# Side-chain chemistry at a nanobody–isomerase interface

A surface that mixes hydrophobic side chains, charged groups and an exposed strand edge poses a chemical problem: a binder must cover the nonpolar atoms while compensating the polar ones for the water they lose. Here that surface belongs to 1-(5-phosphoribosyl)-5-((5-phosphoribosylamino)methylideneamino)imidazole-4-carboxamide isomerase from Alphaproteobacteria, and the binder is a nanobody. All structures and binding effects are computed, and none has been tested experimentally.

Target sequence: MILFPAIDLKGGNCVRLIKGDMNESTVFNTSPGGQAAIFQSAGCKWLHVVDLDGAFAGRSINNEAIGSIIDSVKCPIQLGGGIRDLKSVEHWINRGISRVILGTAAMKNPEFVKREL

Starting nanobody: DVQLVESGGGLVQPGGSLRLSCAASGRTISTDVVGWFRQAPGKAREFVVAIYRRGNTDDAVSLEGRFTISRDNAKNTVYLQINSLRPEDTAVYYCASDRLAVFPEEGGEDGFDYWGQGTLVTVSS

In silico complex, binder last:
């Protein structure tokens, strides 16, 4: 049983990078929603989704694939890759993502500084 | 101003149960991420459990499912149910909330803006 399985998205497909190289990947499932359902059936605690194209481009790329995952499962989903502003965060949260995961550099964006108004 | 006020702490016997409350004022927390943290004497504050906008929850695996979070939106209040209490559960318990649902890859308390003052739970030895 895998508690925190991951789906890495490239070109709309579930991929596995070879040594983290964007140019060296293996597609292991062409149905991201189907893959998510498999993980949910196996009893995952969280589903970790990464938009690899989005991380490289600095904006969300695999929107349809992410939507398919959201629509296919009820387990909580965390999403990373290409999310750089509050509007994008709100979009994905409202779409069905439970939390957005950012790396250290993206967390320094002033929009993500927590303060009262 | 925003306040989170924890209550329900006290002295309890090992094996017992306790329910803590976190009442919010100054903002509605019904769609916030709300978490419970605890700090034992001389130790770093640690994550216990959280509840997300969609109602899903996440708990620290090391706590073996003994800690359950729930939300009562009508009362703008979040609860922590603690079962099978052990002496090592002695700590100050803190409620925290966050509107953004944005977290660092490492996770932890860095994702929370508003914190309560804490409530002390003491489990007799």

Numbering is sequential along each chain, not by antibody convention. Residues belong to the binder unless assigned to the target. Initially, CDR2 lies against target Trp46 and Arg99, while CDR3 pairs with the target strand at Val100 and Leu102. Each candidate derives from the best design so far, the parent, which passes on unchanged unless bettered.

## 1. Positions 52, 98 and 104

The mutations are Tyr52 to Glu, Asp98 to Gln and Pro104 to Val. Tyrosine contacts target Trp46 and Arg99, aspartate pairs with target Lys114, and proline meets target Met107. In silico, affinity falls far below the parent's. No reliable pose emerges; lost aromatic packing is one possible cause.

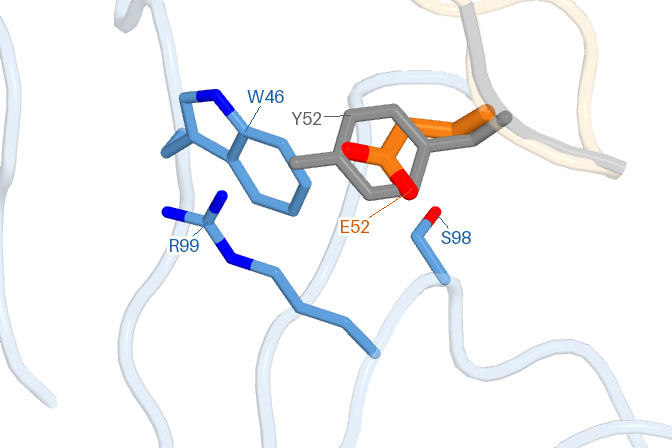
Tyr52 to Glu, overlaid on the parent's pose near target Trp46 and Arg99, with the old side chain gray, the new orange and target residues blue. Here and below, any dashes link polar atoms that lie close in one sampled model; a bond that most other predictions lack is treated as absent in the text.

## 2. Positions 54, 59 and 98

Arg54 to Tyr, Asp59 to Asn and Asp98 to Tyr alter residues touching target Gly96, Lys45 and Lys114, respectively. This candidate is predicted to bind much worse. Its placement is uncertain, so contacts cannot identify the responsible mutation.

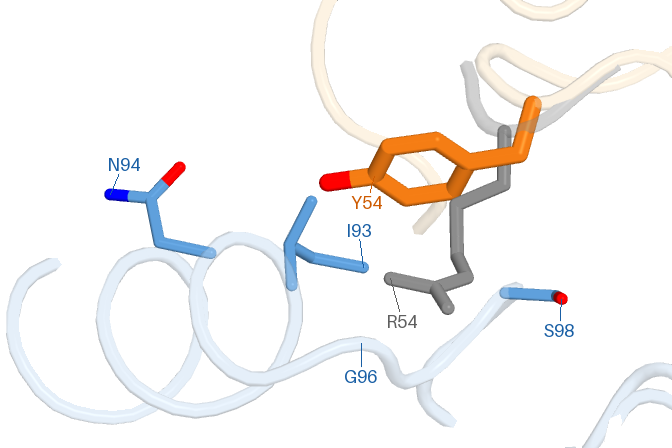
Arg54 to Tyr beside target Asn94 and Gly96.

## 3. Positions 52, 100 and 102

Tyr52 to Gly accompanies Leu100 to Asn and Val102 to Gly. The tyrosine rests on target Trp46 and Arg99, the leucine on target Leu86, and the valine among target Val89, Leu102 and Phe112. Predicted binding regresses sharply. No dependable complex results, plausibly because so much nonpolar surface disappears.

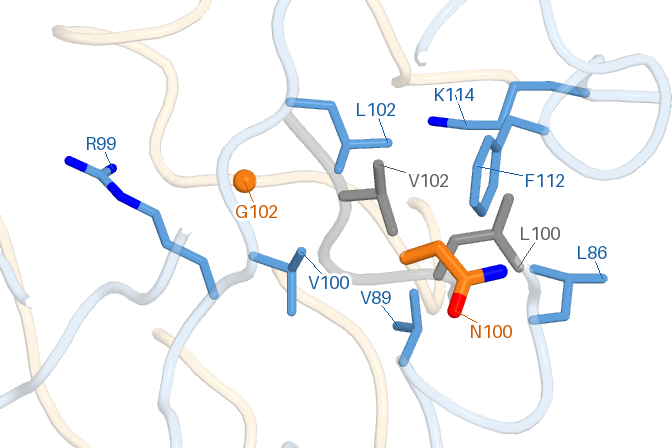
Val102 to Gly and Leu100 to Asn, overlaid on the parent's pose near target Leu86, Val89 and Leu102.

## 4. Positions 53, 100 and 103

This candidate combines Arg53 to Leu, Leu100 to Ile and Phe103 to Leu. Arginine contacts target Ile93 and Asn94, leucine touches target Leu86, and phenylalanine lies against target Arg99 while pairing with the strand. Computed affinity is far lower than the parent's. The pose is unresolved, though losing arginine's hydrogen bond or the aromatic ring could contribute.

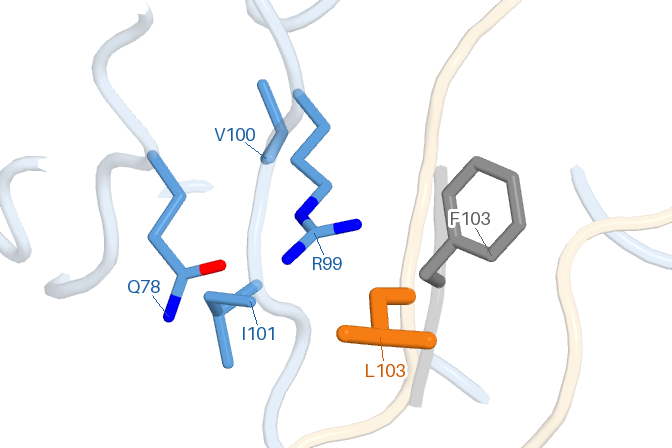
Phe103 to Leu beside target Arg99 and Ile101.

## 5. Positions 56, 98 and 111

The mutations are Asn56 to Gly, Asp98 to Leu and Gly111 to Ala. Asparagine contacts target Pro76 and Ser98, while the other two make polar bonds to target Lys114. In silico, affinity improves, and this candidate becomes the parent.

Gly56 only grazes target Pro76, and Leu98 and Ala111 have no persistent partners. Elsewhere, Arg54 and Thr57 gain hydrogen bonds to target Asn94 and Trp46, and Leu100 reaches target Val89, although some contacts with target Lys45 and Ile93 disappear. The benefit may come from the loops resettling; the Asp98 salt bridge appears dispensable.

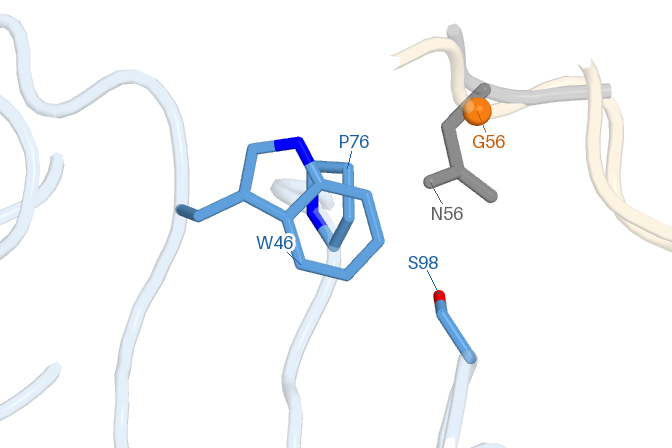
Asn56 to Gly beside target Trp46, Pro76 and Ser98.

## 6. Positions 101, 105 and 112

Ala101 to Ser and Glu105 to Trp alter strand-pairing residues lying against target Arg99 and Ile101; Phe112 to Tyr alters one that brushes target Lys114. The candidate is expected to bind much worse.

Backbone pairing survives, Ser101 adds a hydrogen bond to target Ser98, Trp105 reaches target His48, and Tyr112 has no stable partner. These contacts do not explain the loss, though burying a hydroxyl or removing a negative charge may be costly.

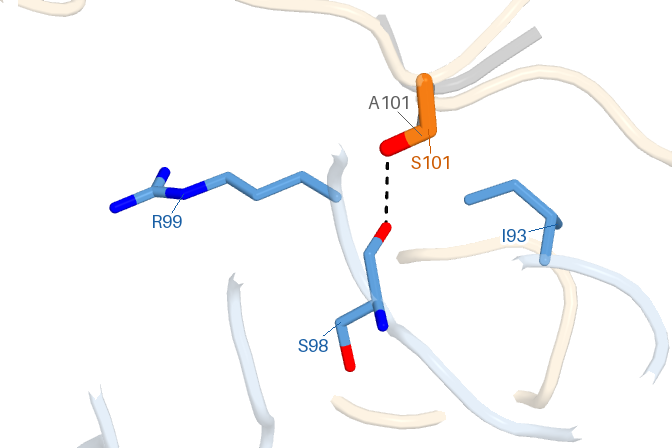
Ala101 to Ser beside target Ile93, Ser98 and Arg99.

## 7. Positions 59, 100 and 101

Asp59 to Asn, Leu100 to Ile and Ala101 to Arg come together. Aspartate skims target Lys45, leucine contacts target Val89 and Glu90, and alanine pairs with target Val100. The prediction is a large regression. No credible pose is found, perhaps because arginine is too bulky for alanine's place.

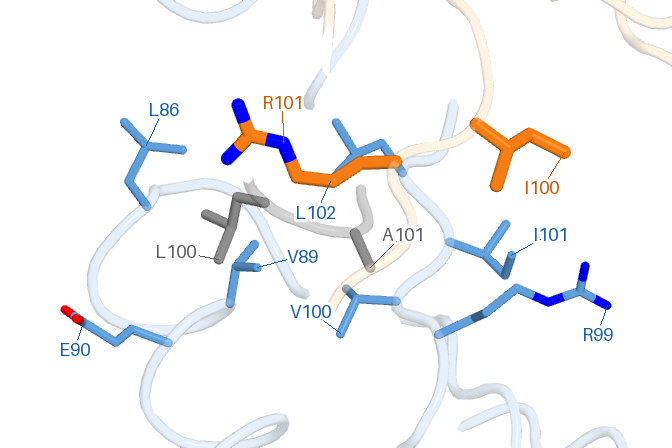
Ala101 to Arg and Leu100 to Ile near target Val89, Arg99 and Val100.

## 8. Positions 54, 105 and 108

The mutations are Arg54 to Asn, Glu105 to Ala and Gly108 to Ser. Arginine bonds to the backbone of target Asn94, glutamate lies along target Ile101 to Gly103, and glycine has no steady partner. Modelled affinity is much lower than the parent's.

Asn54 bonds to target Ser98 instead, Ser108 remains unengaged, and Ala105 scarcely reaches the strand. Its backbone bond is lost, suggesting that a side chain can help hold main-chain pairing in place.

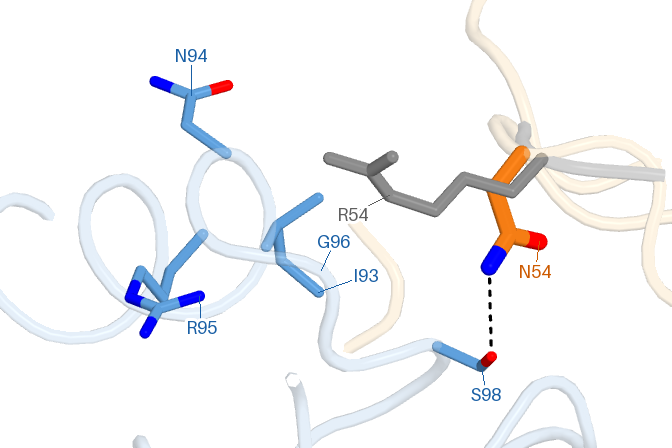
Arg54 to Asn beside target Asn94, Gly96 and Ser98.

## 9. Positions 58, 101 and 102

Asp58 to Tyr, Ala101 to Val and Val102 to Thr affect, respectively, a salt bridge to target Arg99, a strand-pairing residue, and packing among target Val89, Leu102 and Phe112. In silico, affinity declines steeply. With no trustworthy pose, lost charge pairing, crowding and a hydroxyl in nonpolar surroundings all remain possible causes.

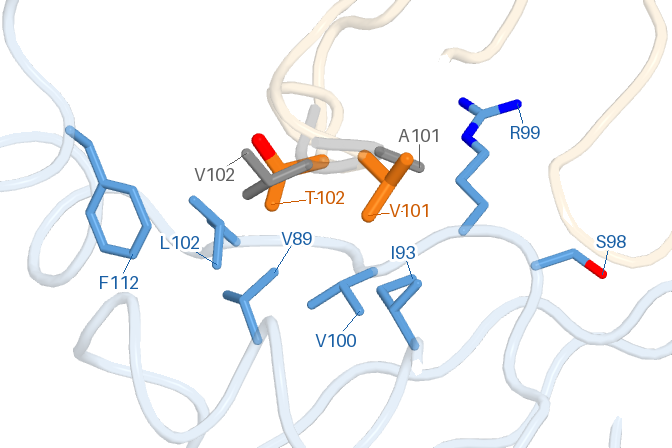
Val102 to Thr and Ala101 to Val near target Val89, Val100 and Leu102.

## 10. Positions 56, 58 and 111

Gly56 to Ile and Asp58 to Glu accompany the reversion Ala111 to Gly. Glycine grazes target Pro76, aspartate contacts target Trp46 and Arg99, and alanine lacks a partner. This candidate is predicted to bind better and becomes the parent.

Ile56 now rests on target Trp46 and Pro76, Glu58 preserves the salt bridge, and Gly111 brushes target Lys114. Arg53 regains target Ile93, while the hydrogen bonds gained in candidate 5 disappear. Added hydrophobic coverage is a likely benefit, although it is not isolated.

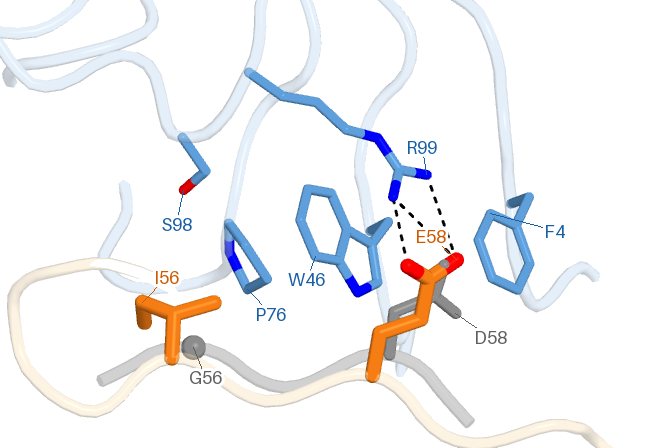
Asp58 to Glu and Gly56 to Ile near target Trp46, Pro76 and Arg99.

## 11. Positions 52, 54 and 100

The mutations are Tyr52 to Asp, Arg54 to Lys and Leu100 to Ile, at residues whose target partners include Trp46, Ile93 and Val89, respectively. Computed binding regresses severely. The binder cannot be placed reliably; losing the aromatic ring or arginine's hydrogen-bonding geometry may matter.

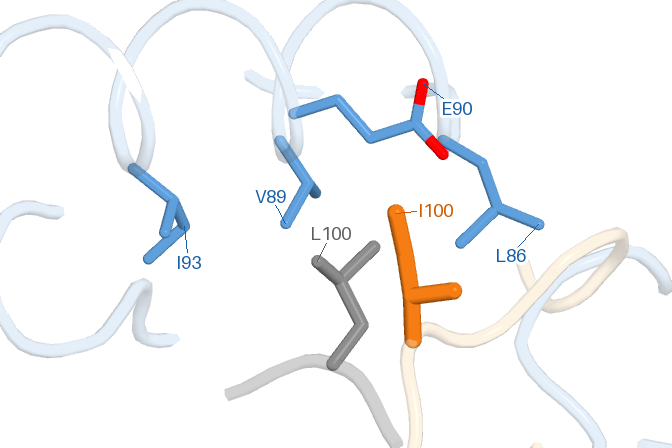
Leu100 to Ile, overlaid on the parent's pose near target Val89, Glu90 and Ile93.

## 12. Positions 100, 113 and 114

Leu100 to Ile joins Asp113 to Tyr and Tyr114 to Arg. Leucine contacts target Val89 and Glu90, aspartate skims target Lys114, and tyrosine has no lasting contact. Predicted affinity is higher than the parent's, and all three mutations carry forward.

Ile100 additionally reaches target Ile93, while Leu98 gains target Leu117 and Phe112 gains target Met107. Tyr113 is unengaged, and Arg114 lies against target Arg115 despite their like charges. Broader nonpolar packing may outweigh that repulsion. Earlier losses involving Ile100 therefore probably reflect its companion mutations or context.

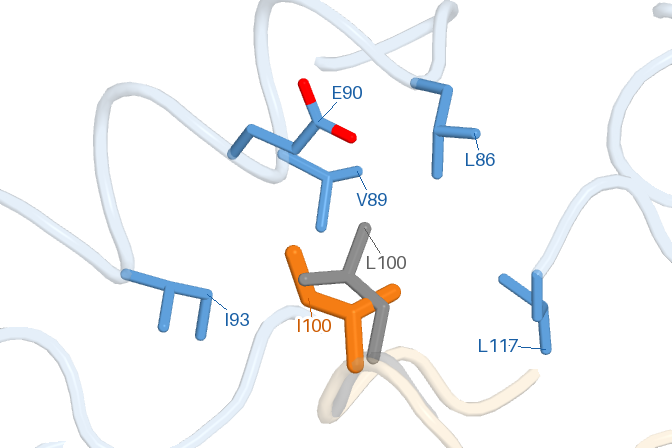
Leu100 to Ile beside target Val89, Glu90 and Ile93.

## 13. Positions 52, 53 and 101

Tyr52 to Asp, Arg53 to Lys and Ala101 to Gly change residues hydrogen-bonded to target Arg99, Asn94 and Val100, respectively. In silico, affinity drops far below the parent's. No convincing pose remains; ring loss may be compounded by glycine loosening the paired strand.

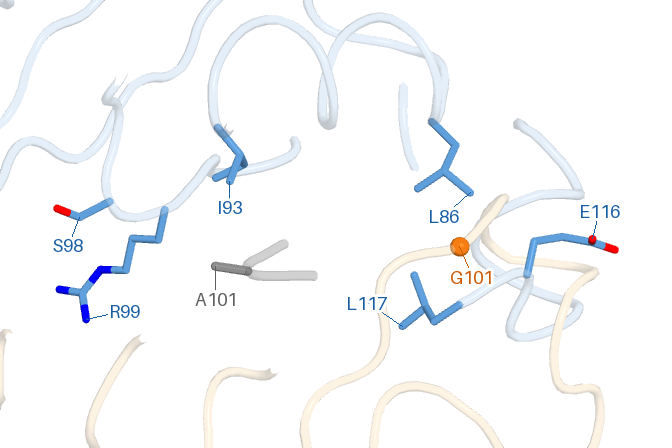
Ala101 to Gly, overlaid on the parent's pose near target Ile93 and Arg99.

## 14. Positions 99, 112 and 113

The binder mutations are Arg99 to Lys, Phe112 to Ile and Tyr113 to Arg. Arginine and phenylalanine contact target Leu117, phenylalanine also meets target Met107, and tyrosine is unengaged. The candidate is expected to bind worse. All three replacements make only glancing contacts near the target's C-terminus, suggesting that packing is surrendered without compensation.

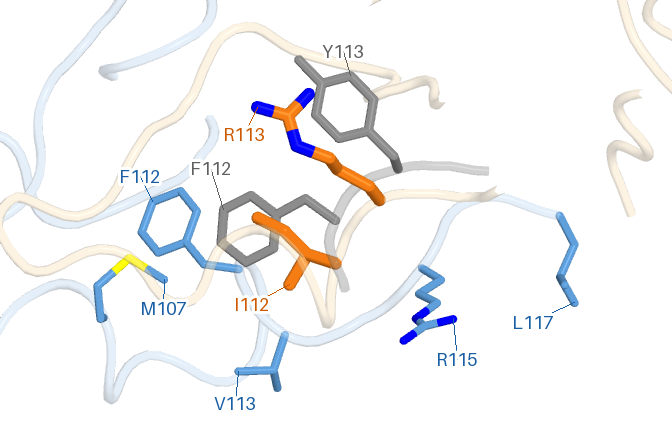
Phe112 to Ile and Tyr113 to Arg near target Met107, Arg115 and Leu117.

## 15. Positions 52, 53 and 99

Tyr52 to His, Arg53 to Lys and Arg99 to Ser alter residues resting on target Trp46, Ile93 and Leu117, respectively. The modelled result is a major regression. The pose is indeterminate, but retaining a ring at 52 and a charge at 53 seems insufficient in this combination.

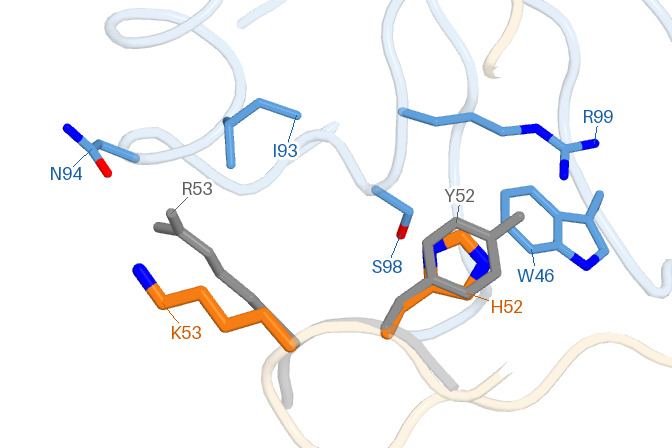
Tyr52 to His and Arg53 to Lys, overlaid on the parent's pose near target Trp46, Asn94 and Arg99.

## 16. Positions 56, 99 and 100

The mutations are Ile56 to Met, Arg99 to Leu and Ile100 to Val. Ile56 covers target Trp46 and Pro76, Arg99 touches target Leu117, and Ile100 meets the target helix around Val89. Computed affinity is far lower than the parent's. No pose is dependable, but since every replacement is nonpolar, hydrophobicity alone appears inadequate.

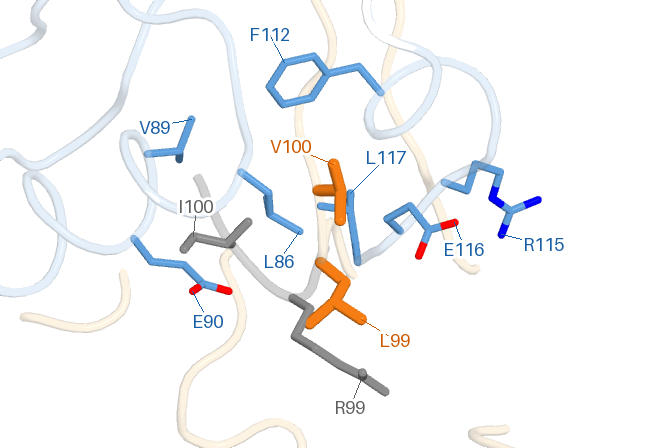
Ile100 to Val and Arg99 to Leu, overlaid on the parent's pose near target Val89 and Leu117.

## 17. Positions 104, 112 and 114

Pro104 to Val and Phe112 to Ile change residues touching target Met107, while Arg114 to Asp reverses the charge beside target Arg115. In silico, affinity declines greatly. The complex is unresolved; disrupted packing or loop shape may outweigh any electrostatic benefit.

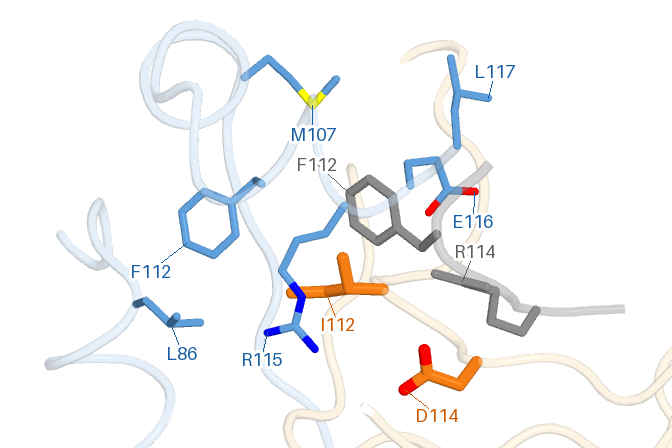
Phe112 to Ile and Arg114 to Asp near target Met107 and Arg115.

## 18. Positions 52, 53 and 103

Tyr52 to Ser and Phe103 to Val replace rings lying against target Arg99, and Arg53 to Gln changes the partner of target Asn94. The candidate is predicted to bind much worse. It has no reliable pose, possibly because smaller side chains leave the target arginine poorly covered.

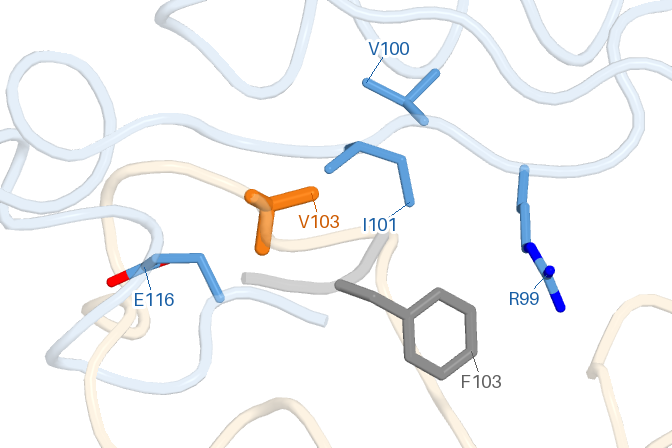
Phe103 to Val, overlaid on the parent's pose near target Arg99 and Ile101.

## What the target asks of a binder

Candidate 12 is the best overall, with predicted binding far better than the starting design's. It carries Asn56 to Ile, Asp58 to Glu, Asp98 to Leu, Leu100 to Ile, Asp113 to Tyr and Tyr114 to Arg, and its interface is modelled with confidence.

Final sequence: DVQLVESGGGLVQPGGSLRLSCAASGRTISTDVVGWFRQAPGKAREFVVAIYRRGITEDAVSLEGRFTISRDNAKNTVYLQINSLRPEDTAVYYCASLRIAVFPEEGGEDGFYRWGQGTLVTVSS

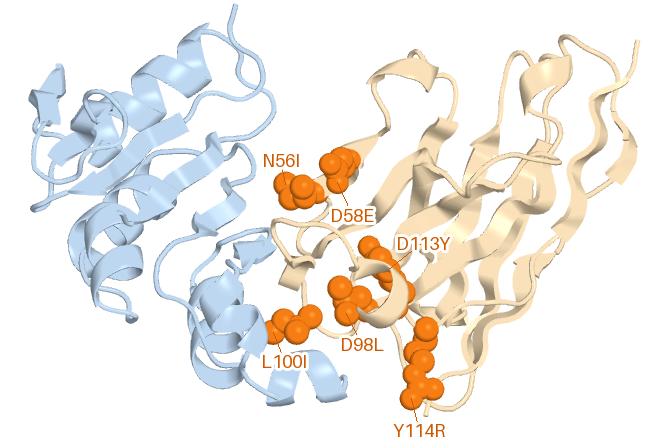
The final complex, with the target pale blue, the binder pale orange and side chains differing from the start as orange spheres.

The predictions favor a CDR3 whose backbone pairs with target Val100 and Leu102. That segment has small Ala101, nonpolar Val102, aromatic Phe103, rigid Pro104 and long Glu105. Around it, they favor hydrophobic coverage: Ile100 on the target helix, Leu98 on target Leu117, and Phe112 on target Met107 and Leu117. In CDR2, they favor Tyr52 against target Trp46 and Arg99, hydrogen-bonding arginines at 53 and 54, isoleucine at 56, and an acid at 58 facing target Arg99.

Because mutations come in groups, these individual preferences remain inferences. The clearest changes to avoid are replacements at binder positions 52–54 and 101–105, since every candidate containing one is predicted to bind far worse, even where new contacts appear.